Student: The target is a DUF1664 domain-containing protein from Morella rubra: MESSSRIPPSHSHAPQFESLEASFGEIKEEQKKLGQQLEKLSLDMKTGFDDIEQLFAAHDARFNLLDKDVRLLKHQVNNSIHRASEVIQATVDDLKSSAQDVVNATELSLDVDRKLQPLVMKWTYWFSTTWTNWLRKFEVDHPPPP

The starting design is a 74-residue minibinder: MEKAIRILKILIKTYKKFIKVISIALAEAKADPDASDEYIALLERMLKELKEGYDDAQEVLQLAQEKQAEQQNQ

Where do they meet?

Tutor: Binder helix 1 starts against target residues including E39, M45, F49 and W123, while helix 2 follows the target from D111 to W134. All structures and binding effects here are model predictions, untested by any assay. Each mutant is compared with the parent, the best design so far.

Student: What does I24E do in the binder?

Tutor: It is predicted to be harmless, with no gain, so the parent stays. In helix 1, I24 rests on target F56, whereas glutamate only grazes target S80 in a shifted pose.

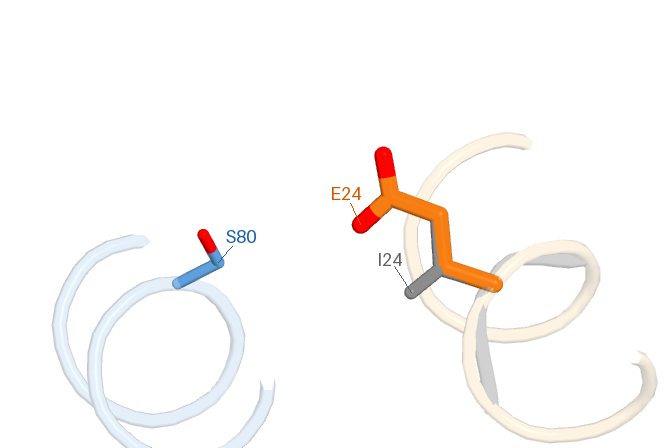
I24E near target S80, with the old binder overlaid on the new pose (old side chain gray, new orange, target residues blue). Here and below, any dashes link polar atoms that lie close in one sampled model; a bond that most other predictions lack is treated as absent in the text.

Student: And L50F?

Tutor: Computed binding goes down. L50, in helix 2, lies against target W126. The mutant has no reliable pose, so crowding by the larger ring is only a guess.

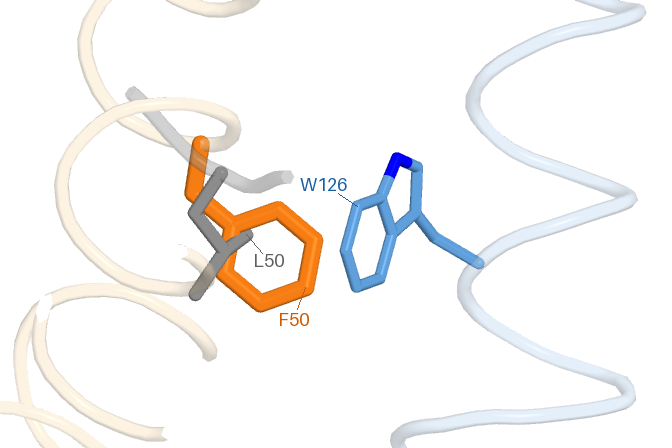
L50F beside target W126.

Student: What about M46F?

Tutor: It is predicted to be harmful. M46, also in helix 2, nestles among target W126, T130, W131 and W134. The mutant cannot be placed confidently; a rigid ring may fit less well than flexible methionine.

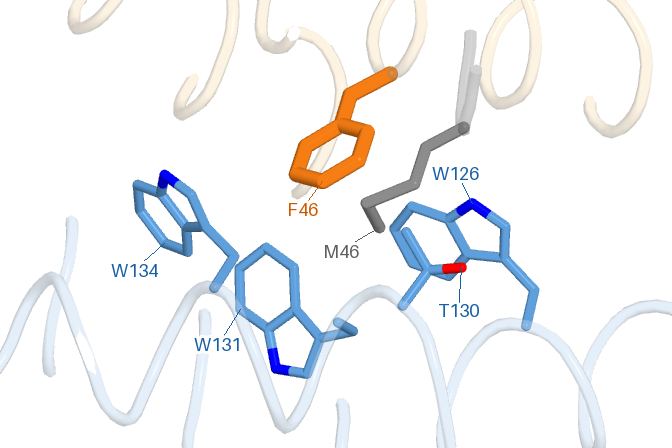
M46F among target W126, T130, W131 and W134.

Student: And M46S?

Tutor: Computed binding goes down again, with no dependable pose. Small, polar serine probably cannot fill the space between the tryptophans. Both results suggest that methionine's size and shape suit this spot.

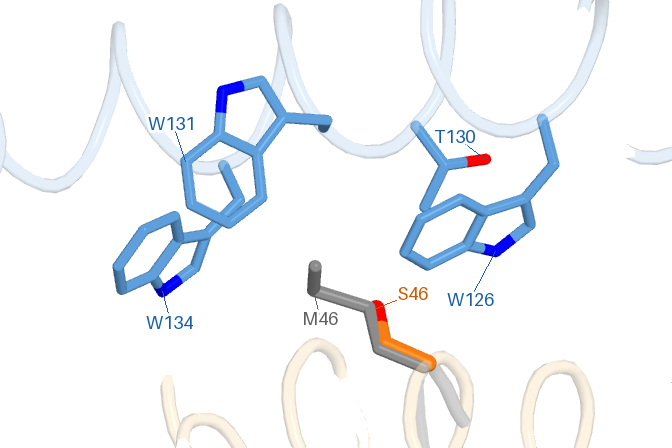
M46S overlaid on the earlier pose, with target W126, T130, W131 and W134.

Student: How does A4G/K17G/L43F fare?

Tutor: The combination is predicted to be harmful. In the parent, A4 skims target L116, K17 meets target F49 and forms a salt bridge with D50, and L43 touches target W134. Glycines may loosen helix 1, but the mutant's pose is uncertain and no replacement can be blamed alone.

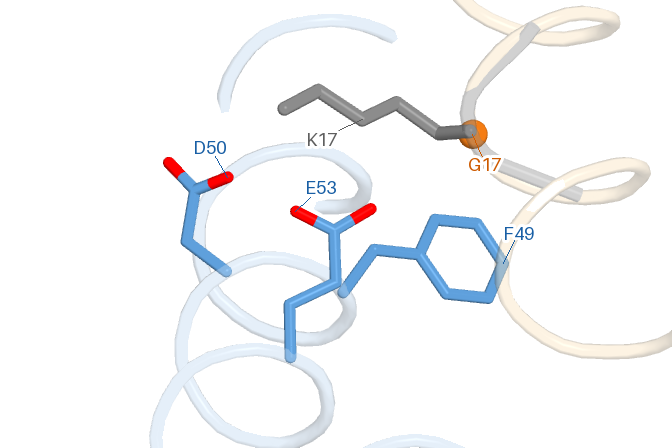
K17G overlaid on the earlier pose, with target F49, D50 and E53.

Student: What happens with F18E?

Tutor: Computed binding goes up, and this becomes the parent. In helix 1, F18 contacts target M45, F49, W123, W126, F127 and W131. Glutamate meets target I88, W123 and W131, and hydrogen-bonds to W123. The pose also shifts, bringing binder I7, K17 and V21 against target S98, I88 and I81, respectively. The gain may reflect this new seating as much as the hydrogen bond.

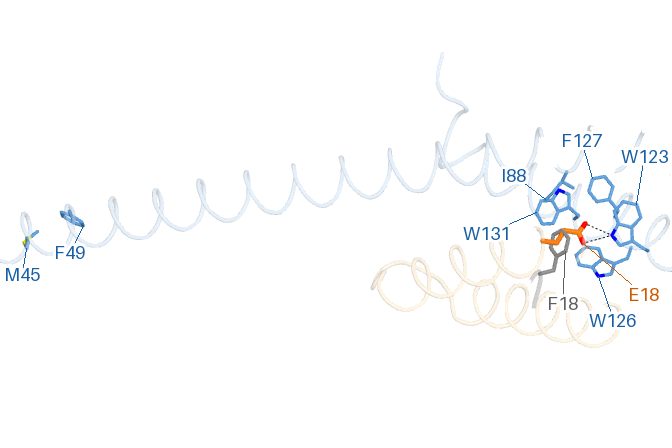
F18E with target M45, F49, I88, W123, W126, F127 and W131.

Student: And I24L?

Tutor: It is predicted to be helpful and is carried forward. I24 now just brushes target V77, and leucine has no consistent partner, so the contacts don't explain the gain.

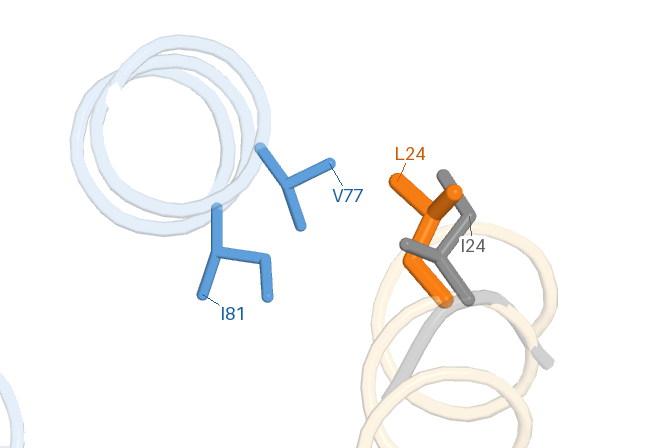
I24L near target V77 and I81.

Student: What about E18M/A64F?

Tutor: Computed binding goes down. Methionine keeps target I88 and W131 but trades W123 and its hydrogen bond for W126 and F127. In helix 2, A64 touches target V112, while phenylalanine also reaches D111, K115 and L116. Binder D56 loses its salt bridge to target K122, and binder M1 and V60 lose contacts too. The ring might wedge that end away, though neither replacement is isolated.

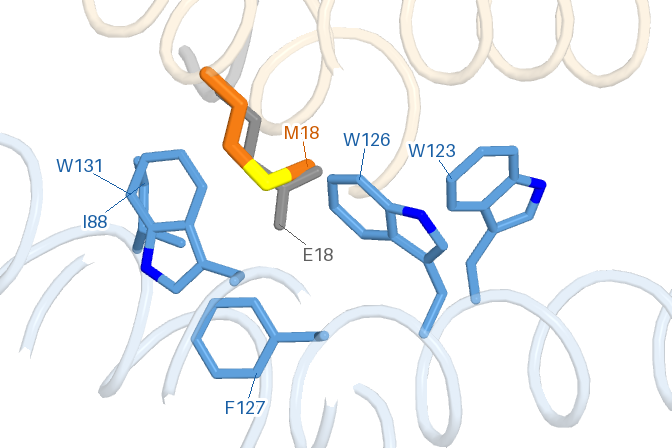
E18M with target I88, W123, W126, F127 and W131.

Student: And V60T/A64W?

Tutor: This pair is predicted to be very harmful. In the parent, V60 lies on target K115 and L119, with A64 on target V112. No trustworthy pose emerges for the mutant. Added polarity at 60, bulk at 64, or both could spoil a close nonpolar fit.

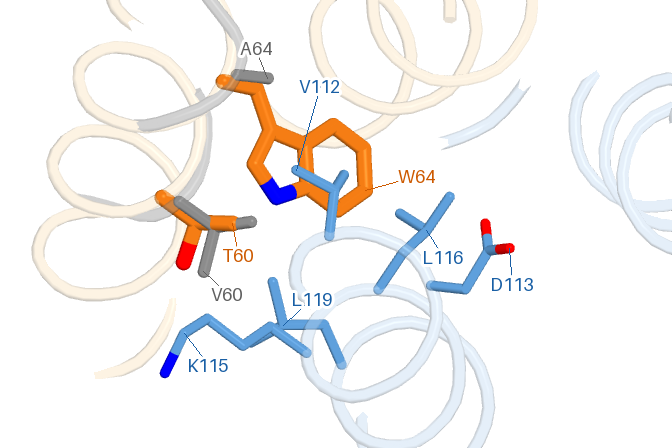
V60T/A64W overlaid on the earlier pose, with target V112, D113, K115, L116 and L119.

Student: What does K3N do?

Tutor: Computed binding holds about level, and the parent stays. K3, early in helix 1, hardly reaches target D101, and asparagine makes no lasting contact. Binder D56 loses its salt bridge here too, at little apparent cost.

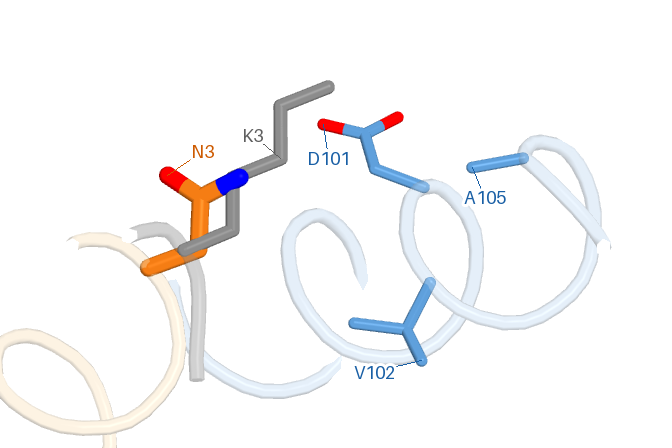
K3N near target D101, V102 and A105.

Student: How about I7L/I10L/E18M?

Tutor: Together they are predicted to be helpful, giving a new parent. L7 keeps target S98, V102 and L116 and adds A99. L10 keeps target L95 and adds T91 and D94. M18 gives up the hydrogen bond but retains target I88, W123 and W131 and gains F127. Leucine's different branching may seat helix 1 more snugly, but the credit belongs to the set.

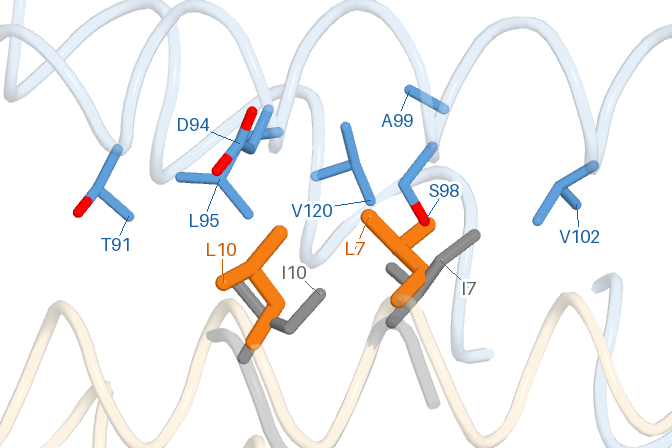
I7L/I10L with target T91, D94, L95, S98, A99, V102 and V120.

Student: And L10Q/E49L?

Tutor: Computed binding goes down sharply, leaving no credible pose. Glutamine puts a polar group where L10 meets target T91, D94 and L95. In helix 2, leucine's side chain cannot reproduce the hydrogen bond from E49 to target W126. Either change could be responsible.

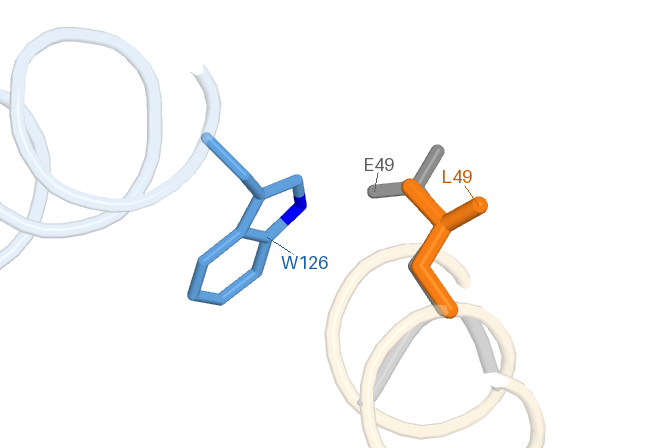
E49L overlaid on the earlier pose, beside target W126.

Student: What about A57L?

Tutor: It is predicted to be harmless, but is not kept. A57, in helix 2, sits against target L119, which leucine only grazes. Binder D56 picks up that contact while L7 and L10 lose some packing, so the extra bulk seems to buy nothing.

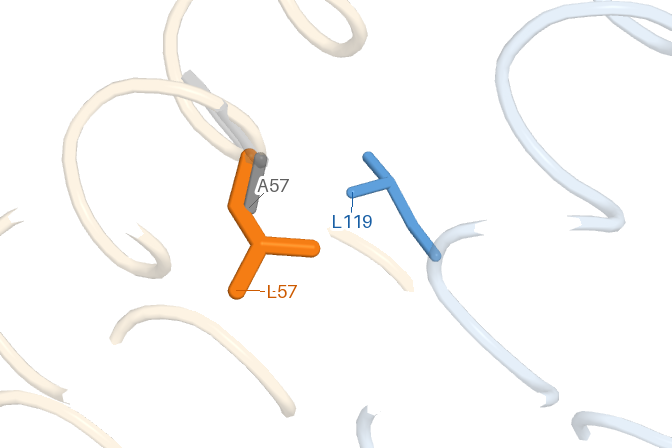
A57L beside target L119.

Student: And Y15V?

Tutor: Computed binding is about unchanged, so Y15 stays. Both side chains reach target W123 from helix 1, suggesting that this contact doesn't need an aromatic ring.

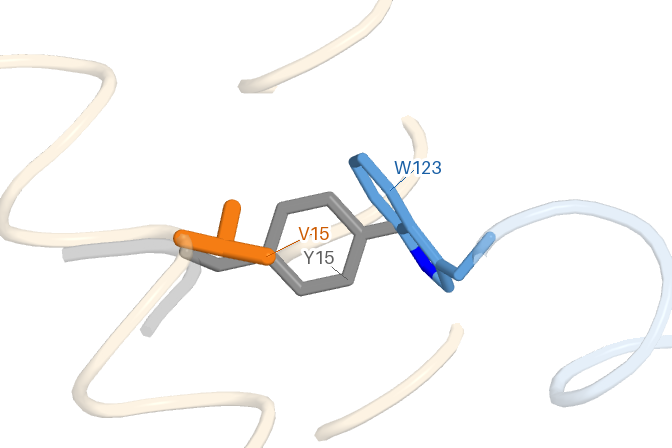
Y15V beside target W123.

Student: How does M18F fare?

Tutor: It is predicted to be harmful. Phenylalanine keeps methionine's partners and adds target W126, but binder M1 loses target L108 and binder M46 loses target W131. A stiff ring may gain local contact at the expense of the wider fit.

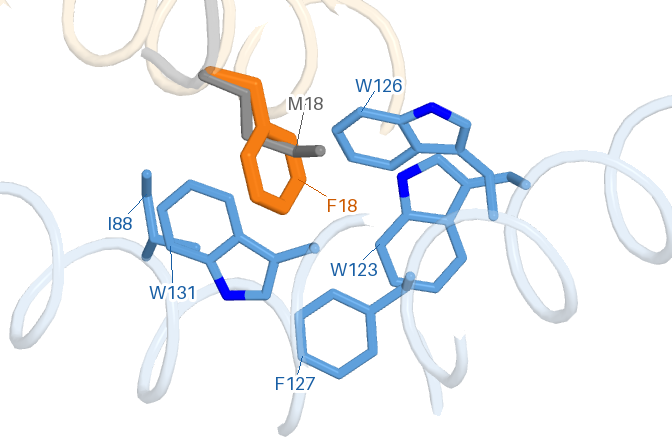
M18F with target I88, W123, W126, F127 and W131.

Student: What about K3P/M18L?

Tutor: Computed binding goes up, and both are carried forward. K3 touches target D101 in this parent; proline adds V102 and A105, and is generally tolerated near a helix's start. L18 keeps target I88, W123 and W131, exchanging F127 for W126. Binder M1 gains a backbone hydrogen bond to target E107, though binder M46 loses target W131. The replacements' contributions can't be separated.

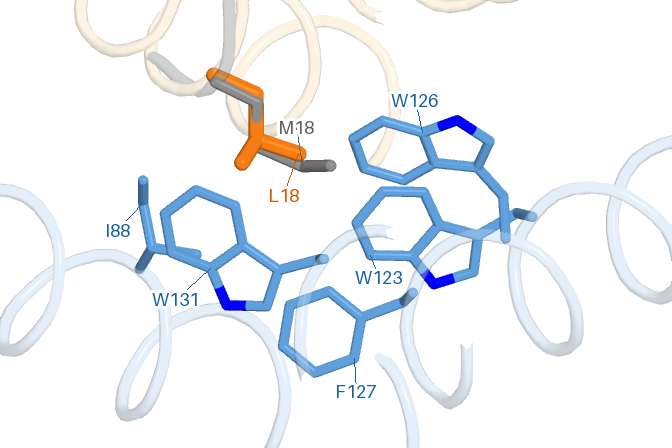
M18L with target I88, W123, W126, F127 and W131.

Student: And L18F?

Tutor: It is predicted to be harmful. Phenylalanine retains leucine's partners and adds target F127, so contacts alone don't explain the drop. It also trails glutamate and methionine here, suggesting that the ring is too bulky or rigid.

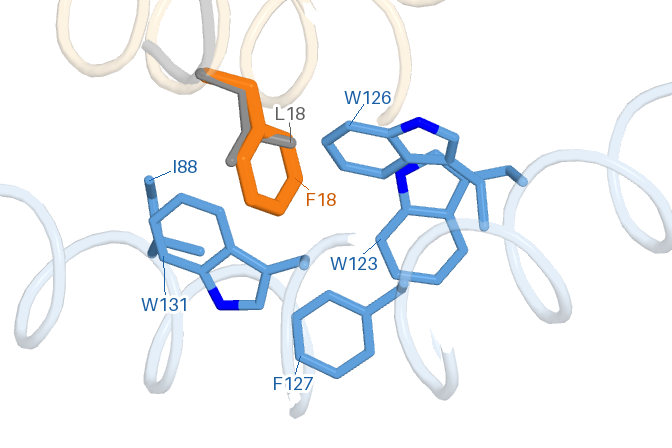
L18F with target I88, W123, W126, F127 and W131.

Student: Which design is best overall?

Tutor: The one carrying K3P/I7L/I10L/F18L/I24L, with computed binding far above the start: MEPAIRLLKLLIKTYKKLIKVISLALAEAKADPDASDEYIALLERMLKELKEGYDDAQEVLQLAQEKQAEQQNQ

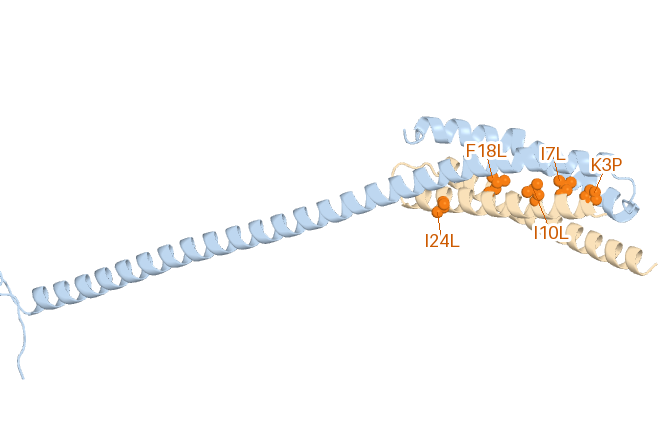
The final complex, with the target pale blue, the binder pale orange and side chains that differ from the start as orange spheres.

Student: What does this target want from a binder?

Tutor: The predictions favor two helices with closely fitting, mostly aliphatic faces. On binder helix 1, that means leucines at 7 and 10 along the target's T91 to V102 stretch, and a medium-sized, nonaromatic residue at 18 between target I88 and the tryptophans. Binder P3 and M1 extend the interface to the target loop around A105 and E107. The proline and those leucines are supported only in combinations. Leucine is also favored at 24, which touches target I81 in the final complex.

On binder helix 2, the predictions favor keeping M46 and L50 against target W126, with E49 supplying a hydrogen bond, and compact, nonpolar V60 and A64 against target L119 and V112. Binder positions 15 and 57 allow some variation. The predictions disfavor phenylalanine at 18, 46 or 50 and serine at 46. Less certainly, since the evidence comes from combined replacements, they also disfavor large rings at 64, polar residues at 10 or 60, and glycines in helix 1.